# Side-chain replacements in a minibinder against a Methanobacteriaceae DNase

The starting design was a 64-residue minibinder that set two helices and their acidic connecting loop against a DNase from Methanobacteriaceae. All structures were modelled, so every effect on binding is a prediction rather than a measurement.

Target sequence: MIDAHCHLNFPIFDNTRDEIIKNTKPEFKFLIDSGASYESNERSLTLSQSDKNFIKTTMGYHPEYTGKDNKETINKTINQIIDNLDNIQAIGEIGLDFSKERSENELKRQHTVFEKLLTIATEHDMPIVLHVRNAEQHALDIVKKYTEIPNVIFHCFSGTKETAMEAVDYGYYISFATNALFSKKHKKNIKKVPLENMLTETDSPYLSPIKEENNQPLNIRKTIERIERTKNIDFIDIEKQTEQNAKTVYNL

Starting binder sequence: GYYYFYVLVIEAMDNADDNDDSDDPELDALQDQYQDLRYYGDPGDPAYDAEAESLARQILRLLQ

Here is the predicted structure of the unmutated complex.
């Protein structure tokens, strides 16, 4: 198994991280741990370097922060990503978040930083991992213009099946999280998206399928079981294809 | 508490017809609200538990 997107670097895991990794290793090929801010990018890189064969990292700049951070912090975080391109598997998570009430200035900042990071990904031949909420088609319409980006991943995809299938037609990857266990929309997208364009993730600590627990990478098993039931494809074949897809998109 | 209804929603999704491709915008809206609550809500707030339970009960009724 693999987890294509988690935040084991987050402070909420400081007392449990080592045990989670120990319990995960026997069942997994690797994990992709993801940064989303200057601090979490540093934490994710440190975590990956402590276990280079098992933990891979991405560095990103989540739109929740790009809409609110000052210019100094924005420049510092973009420079951190550029300075670490040789140490990361992708620029991610980056994108657009139109959930909640947001000012016109906040939305403009999201777009400005998003397109700057897409340009950097193009210039440096880097895969990207997208955070998109309530903006899936809008983000796709932007990203599809950057034809030289080698690999595009929609992390925790929550858009329509029509948007998902357009992304697939561009050769992009759709990642499914544990929220597929409790959402008809995500179940319908699982049915439509070809297995060769799928990734599986937990987005840990979020979206836990287990009462009173933070999510963790071992819950990938539950997501694969959901895909197995929905697509009527054997568990082992889903596991093999999603492992290969993750190796392909992250250049591993 | 709301964890009980959360488990019931997962079980109902497991038992639902996997070939049902029908649009259900009311269900989609409720499930999007429930997901947003789980991402951005405060589990220590009593209003969170009440809202989470209300959404889960509404979702469960539409899945039955």
């Amino acid at each position: 198994m693999i987890d294509a997107h988690c935040h084991l670097n987050f402070p909420i895991f400081d007392n449990t991280r080592d045990e989670i990794i120990k319990n995960t290793k026997p069942e997994f090929k690797f994990l992709i741990d993801s940064g989303a801010s200057y601090e979490s990018n540093e934490r994710s890189l440190t975590l990956s370097q402590s276990d280079k064969n098992f933990i891979k990292t991405t560095m990103g700049y989540h739109p929740e922060y790009t809409g609110k951070d000052n210019k100094e912090t924005i420049n510092k975080t973009i420079n951190q990503i550029i300075d670490n391109l040789d140490n990361i598997q992708a620029i991610g998570e980056i994108g657009l978040d139109f959930s909640k009430e947001r000012s016109e200035n906040e939305l403009k900042r999201q777009h400005t930083v998003f397109e700057k990071l897409l340009t950097i990904a193009t210039e440096h031949d880097m895969p990207i991992v997208l955070h998109v909420r309530n903006a899936e088609q809008h983000a796709l319409d932007i990203v599809k213009k950057y034809t030289e980006i080698p690999n595009v991943i929609f992390h925790c995809f929550s858009g329509t099946k029509e948007t998902a299938m357009e992304a697939v037609d561009y050769g992009y990857y759709i990642s499914f999280a544990t929220n597929a266990l409790f959402s008809k929309k995500h179940k319908k997208n699982i049915k439509k998206v070809p297995l060769e364009n799928m990734l599986t993730e937990t987005d840990s600590p979020y979206l836990s399928p287990i009462k009173e627990e933070n999510n963790q990478p071992l819950n990938i098993r539950k997501t694969i079981e959901r895909i197995e039931r929905t697509k009527n494809i054997d568990f082992i074949d889903i596991e093999k294809q999603t492992e290969q897809n993750a190796k392909t998109v992250y250049n591993l | 508490g709301y964890y009980y209804f959360y488990v019931l929603v997962i079980e109902a999704m497991d038992n639902a017809d996997d070939n049902d491709d029908s649009d259900d915008p009311e269900l989609d809206a409720l499930q999007d609200q429930y997901q947003d609550l789980r991402y951005y809500g405060d589990p220590g707030d009593p209003a969170y538990d009440a809202e989470a339970e209300s959404l889960a009960r509404q979702i469960l009724r539409l899945l039955q």

The binder's first helix lay across target Phe182 and the target loop around Pro209. Its connecting loop formed salt bridges with a lysine-rich surface, and its second helix extended to target Arg133, Asp203 and Lys100. Each trial was made from, and compared with, the best design so far, called the baseline.

(1) Binder glutamine 31 was changed to histidine and arginine 38 to tyrosine. The variant scored level with the baseline and was set aside. His31 kept one of glutamine's hydrogen bonds, to the target Phe182 backbone. Tyr38 lost arginine's bond to the target Ser208 backbone but rested against neighbouring Leu207, possibly compensating.

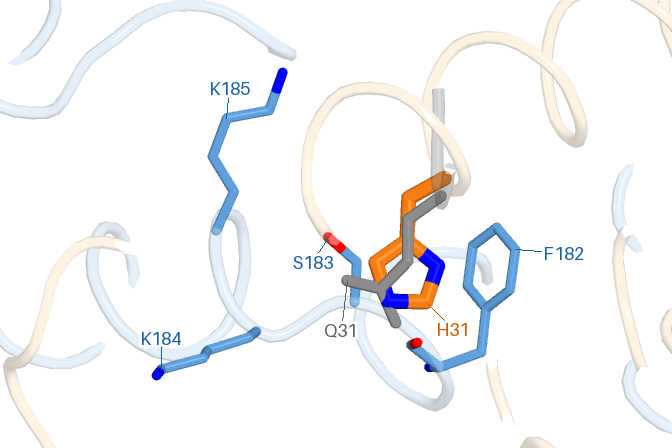
Glutamine 31 to histidine beside target Phe182, Ser183 and Lys184, with the old side chain gray, the new orange and target residues blue. In every panel, a dashed line is a polar contact in that particular model; only those that persist from model to model count as bonds in the text.

(2) Changing binder isoleucine 10 to glutamate left predicted binding about the same, and isoleucine stayed. Glu10 met target Phe182, which isoleucine had only grazed, but binder Tyr6 lost its hold on target Phe182, Ser208 and Pro209. These shifts may have cancelled out.

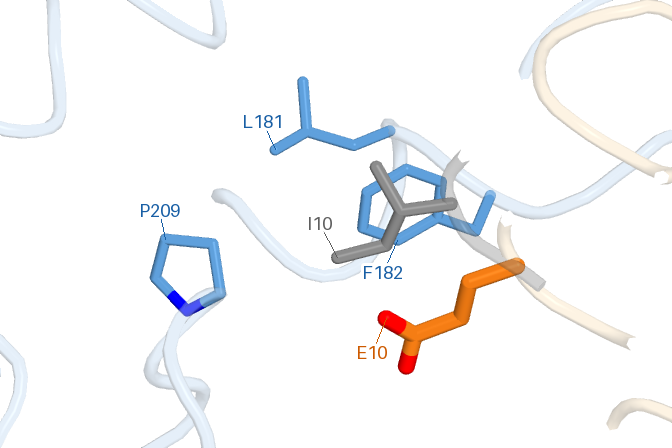
Isoleucine 10 to glutamate, with target Leu181, Phe182 and Pro209.

(3) Binder tyrosine 3 to serine, together with tyrosine 40 to glutamate, made no clear difference to the modelled interaction. Neither was kept. Ser3 still touched target Lys211, while Glu40 exchanged a hydrogen bond to target Asp97 for a salt bridge with target Lys100, perhaps an even trade.

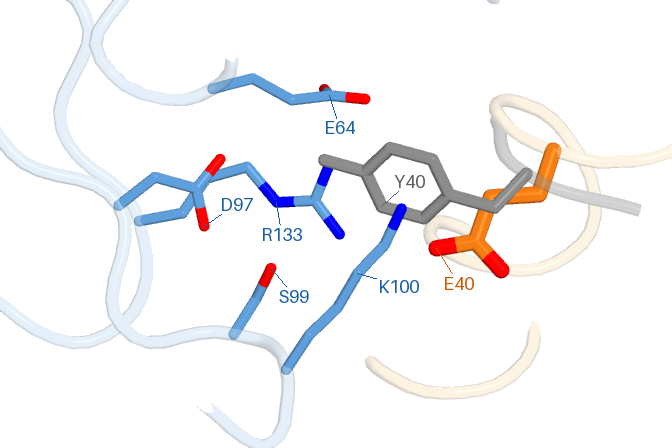
Tyrosine 40 to glutamate, with target Asp97, Lys100 and Arg133.

(4) Binder tyrosine 3 to asparagine scored about the same as the baseline, which stood. The smaller amide touched target Lys211 and Glu212 just as tyrosine had, suggesting that the phenol ring added little there.

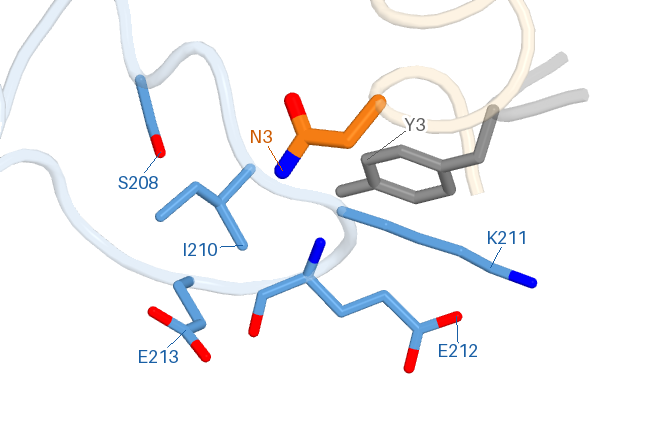
Tyrosine 3 to asparagine near target Lys211 and Glu212.

(5) With binder tyrosine 3 changed to tryptophan, the modelled interaction became far stronger, and this variant became the baseline. Whereas tyrosine had met target Lys211 and Glu212, Trp3 lay along Pro209, Ile210 and Lys211. Its broad indole probably covered the nonpolar part of this target loop more effectively.

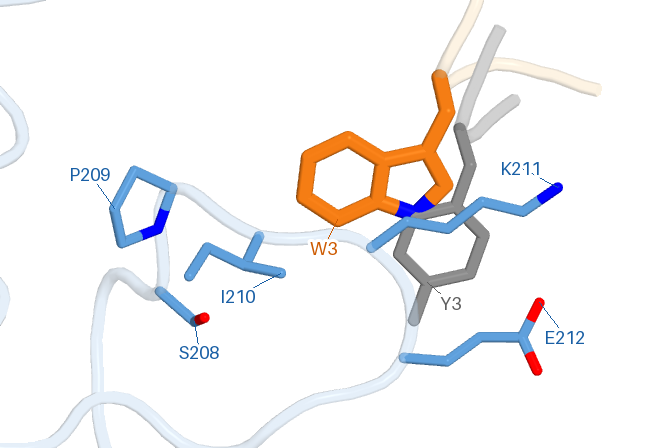
Tyrosine 3 to tryptophan beside the target loop from Ser208 to Glu212.

(6) Binder tyrosine 34 to asparagine was predicted to bind worse and was dropped. From the second helix, Tyr34 had leaned against target Phe182, which the short amide scarcely reached. Losing cover over that hydrophobic ring was the likely cost.

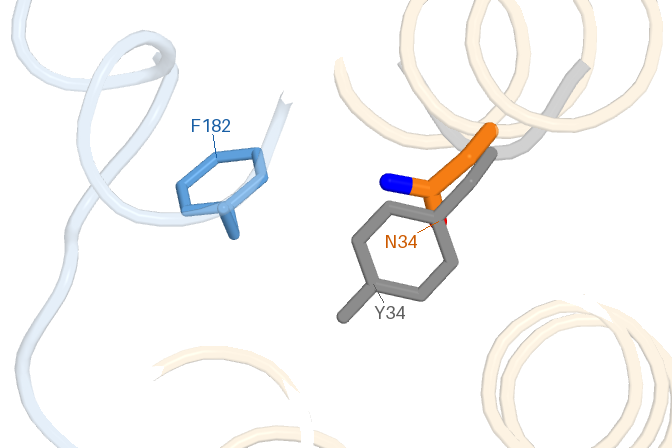
Tyrosine 34 to asparagine beside target Phe182.

(7) This trial combined binder tyrosine 6 to histidine with aspartate 18 to leucine. It scored below the baseline and was discarded. His6 still contacted target Phe182, while Leu18, in the loop, touched target Lys187 without aspartate's salt bridge. Either the smaller ring or a nonpolar side chain among lysines could have been responsible.

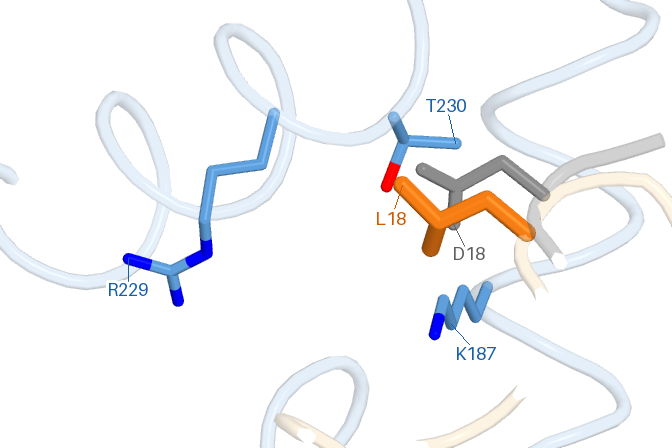
Aspartate 18 to leucine, with target Lys187, Arg229 and Thr230.

(8) Predicted binding hardly moved when binder alanine 16 was changed to valine, so alanine remained. This loop position gained contact with target Lys184 and a backbone hydrogen bond to target Lys187. The added contacts brought no evident benefit.

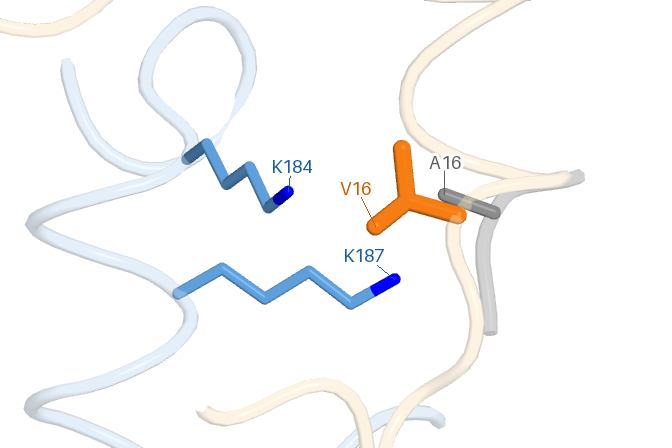
Alanine 16 to valine near target Lys184 and Lys187.

(9) Binder valine 7 to tyrosine and methionine 13 to isoleucine made the design more likely to bind, by the model, and both entered the baseline. Valine had lacked a steady partner, whereas Tyr7 hydrogen-bonded to the target Pro209 backbone. Ile13 kept methionine's contacts with target Ser183 and Lys187 and exchanged Lys184 for Phe182 and Arg226. Longer reach at position 7, a snugger branched residue at 13, or both may have helped.

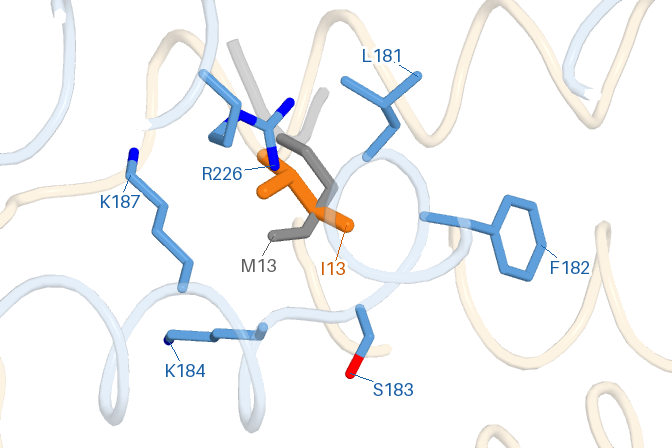
Methionine 13 to isoleucine, with target Phe182, Ser183, Lys187 and Arg226.

(10) Binder arginine 38 to leucine weakened the modelled interaction and was not retained. Arginine had lain against target Leu207 and hydrogen-bonded to the Ser208 backbone, while leucine met target Phe182 instead. Because tyrosine had touched Leu207 and been tolerated in the first trial, reaching that loop may have mattered more than the hydrogen bond itself.

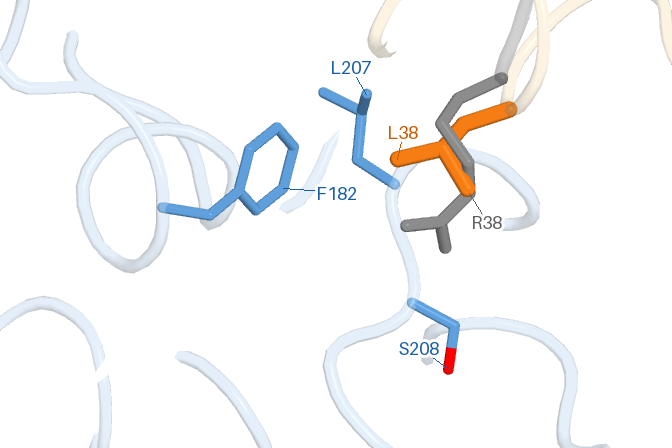
Arginine 38 to leucine, with target Phe182, Leu207 and Ser208.

(11) Binder isoleucine 13 to phenylalanine, paired with aspartate 14 to asparagine, scored far below the baseline and was rejected. Asn14 made hydrogen bonds to target Arg226 and Arg229 in place of salt bridges. Phe13 gained target Leu181 and Lys184 but lost Arg226, and binder Trp3 left target Pro209 and Ile210. Both lost charge and added bulk were plausible causes.

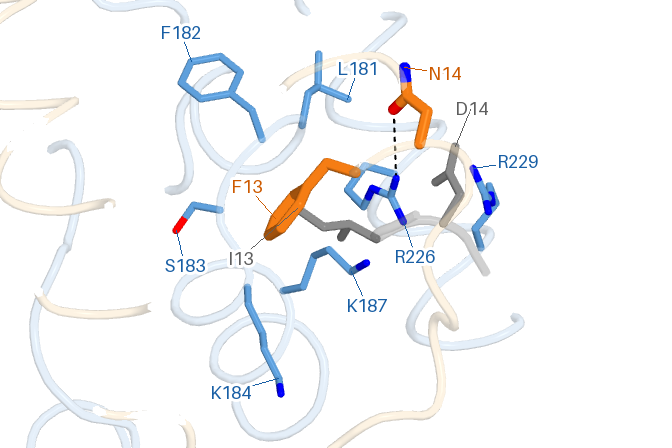
Isoleucine 13 to phenylalanine and aspartate 14 to asparagine, with target Phe182, Arg226 and Arg229.

(12) A variant with binder isoleucine 13 changed to tryptophan and tyrosine 34 to tryptophan was predicted to bind far worse, leaving the baseline unchanged. Trp34 preserved contact with target Phe182. Trp13 met the same residues as Phe13 had, and binder Trp3 again lost target Pro209 and Ile210. The repetition suggested that a large ring at position 13 unseated the first helix, although neither trial isolated that replacement.

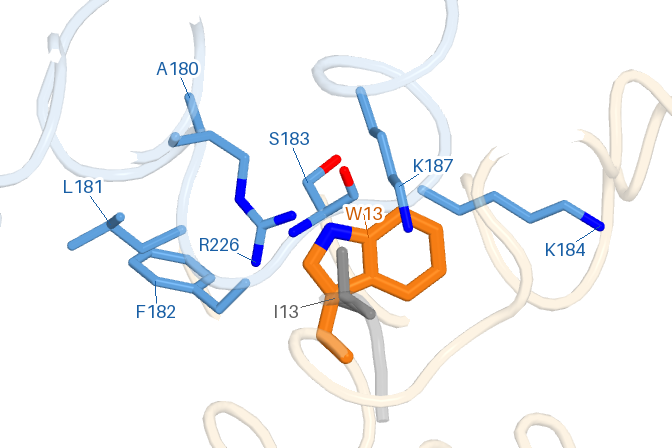
Isoleucine 13 to tryptophan, with target Leu181, Phe182, Lys187 and Arg226.

(13) After binder tyrosine 6 was changed to leucine and arginine 38 to lysine, the model rated binding less likely, and neither was adopted. Leu6 kept target Phe182 but lost Pro209. Lys38 only brushed target Leu207 and Ser208, so positive charge alone did not preserve arginine's contacts. Either loss could have contributed.

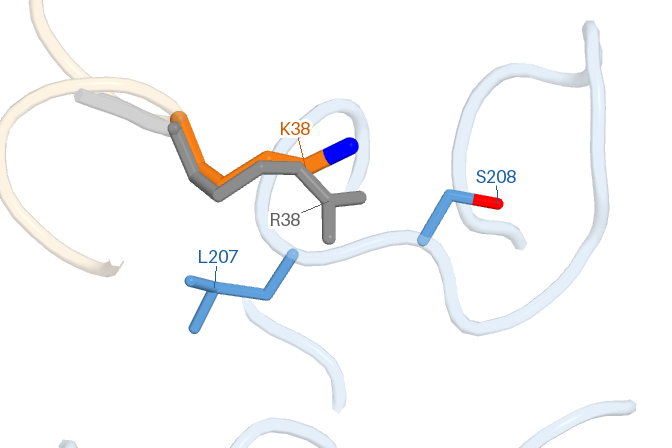
Arginine 38 to lysine beside target Leu207 and Ser208.

(14) Binder leucine 63 to tryptophan, in the third helix, scored below the baseline, so leucine stayed. Both side chains rested against target Lys184, and the contacts did not explain the decline.

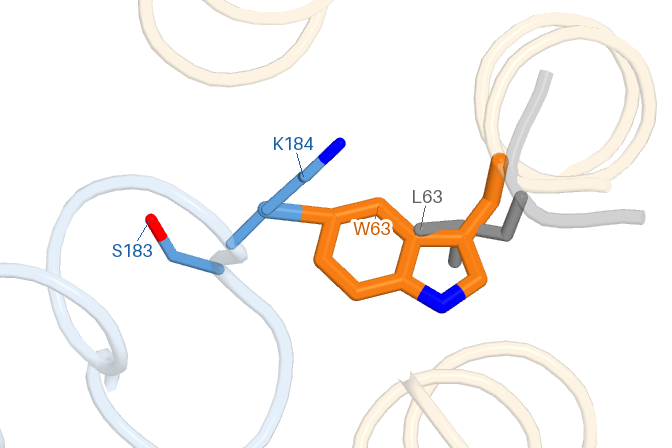
Leucine 63 to tryptophan near target Ser183 and Lys184.

(15) Changing binder aspartate 18 to asparagine strengthened the modelled interaction and gave a new baseline. The salt bridge to target Lys187 became a hydrogen bond, and Asn18 also bonded to the target Arg229 backbone and touched Thr230. Unlike a carboxylate, an amide can donate hydrogen bonds as well as accept them, which probably let it link these two target helices.

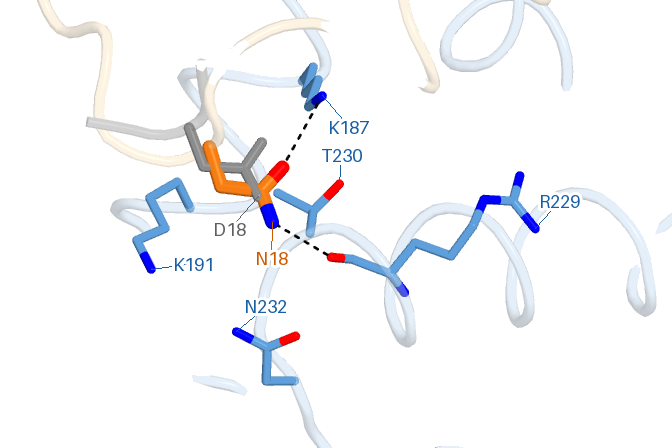
Aspartate 18 to asparagine, with target Lys187, Arg229 and Thr230.

(16) Binder tryptophan 3 to tyrosine and asparagine 18 to aspartate made binding far less likely, by the model, and the baseline held. Tyr3 gave up target Pro209 and Ile210, while Asp18 regained its salt bridge but lost target Arg229 and Thr230. This agreed with the earlier single replacements at both positions.

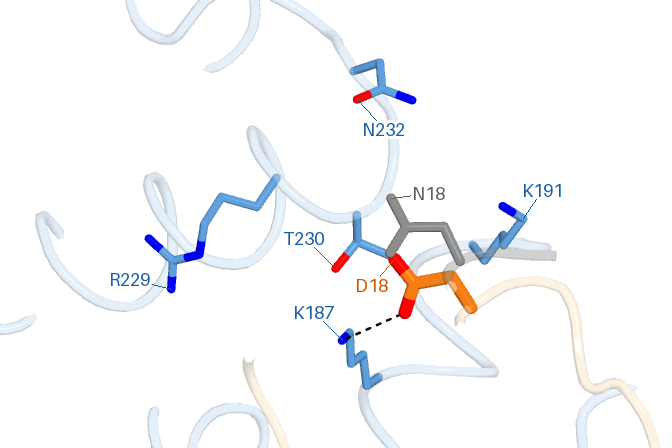
Asparagine 18 to aspartate, with target Lys187, Lys191, Arg229 and Thr230.

(17) Binder arginine 38 to leucine was combined with tyrosine 39 to phenylalanine. The modelled interaction became much weaker, and both were discarded. Leu38 lost target Leu207 and Ser208 and found no lasting partner. Phe39 still touched target Leu207 but lacked the hydroxyl that had bonded to Asp203. The decline exceeded that for Leu38 alone on an earlier baseline, suggesting that the hydroxyl contributed.

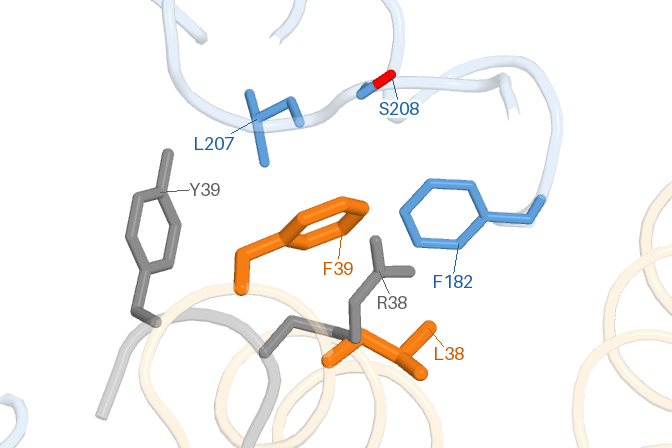
Arginine 38 to leucine and tyrosine 39 to phenylalanine near target Phe182, Leu207 and Ser208, with the old binder overlaid on the new pose.

(18) With binder tryptophan 3 changed to tyrosine and tyrosine 7 to valine, the design was predicted to bind much worse and was not kept. Tyr3 touched only target Lys211, and Val7 lost the hydrogen bond that Tyr7 by then made to that residue's backbone. Together they appeared to loosen the first helix's grip on the target loop.

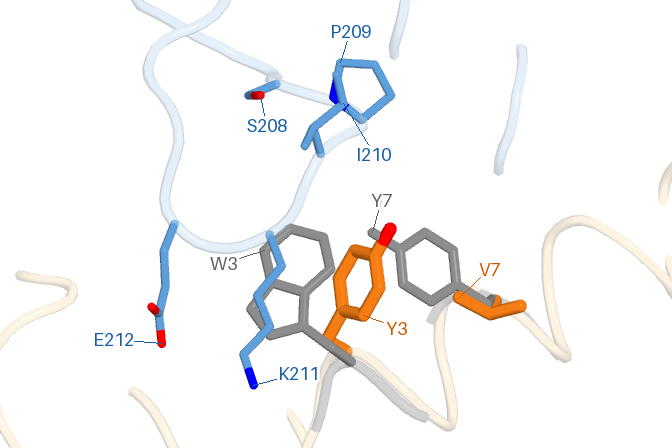
Tryptophan 3 to tyrosine and tyrosine 7 to valine beside target Pro209, Ile210 and Lys211.

The best design overall came from trial 15 and carried Trp3, Tyr7, Ile13 and Asn18. It was predicted to bind far better than the starting design, and its interface was modelled with confidence.

Final binder sequence: GYWYFYYLVIEAIDNADNNDDSDDPELDALQDQYQDLRYYGDPGDPAYDAEAESLARQILRLLQ

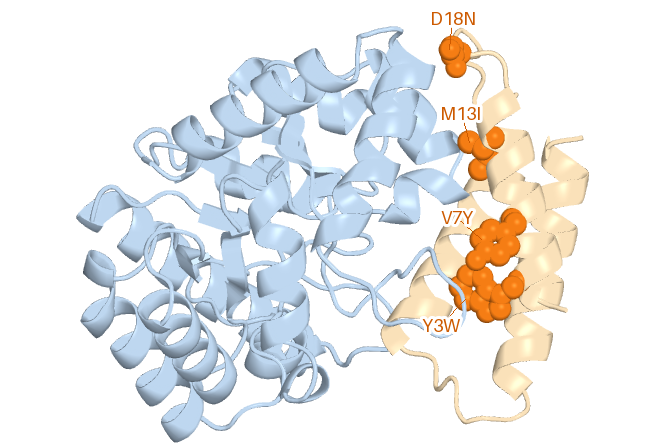
The final complex, with the target pale blue, the binder pale orange and side chains that differ from the start as orange spheres.

The predictions favored a binder that held the target loop from Tyr206 to Lys211 while surrounding target Phe182. That loop was engaged by binder Trp3, the clearest single gain, along with tyrosines at 6, 7 and 39 and a long arginine at 38. Phe182 was covered by binder Tyr6 and Tyr34 and by branched hydrophobic residues, including Ile10 and Ile13, although the benefit of Ile13 was never separated from that of Tyr7. Binder aspartates at 14, 20, 21, 23, 32 and 36 paired with the target's basic residues, yet position 18 did better with a neutral amide. The predictions disfavored asparagine at 34, leucine at 38 and tryptophan at 63. Less certainly, paired replacements argued against smaller residues at 6, large aromatics at 13, and removing the charge at 14 or the hydroxyl at 39.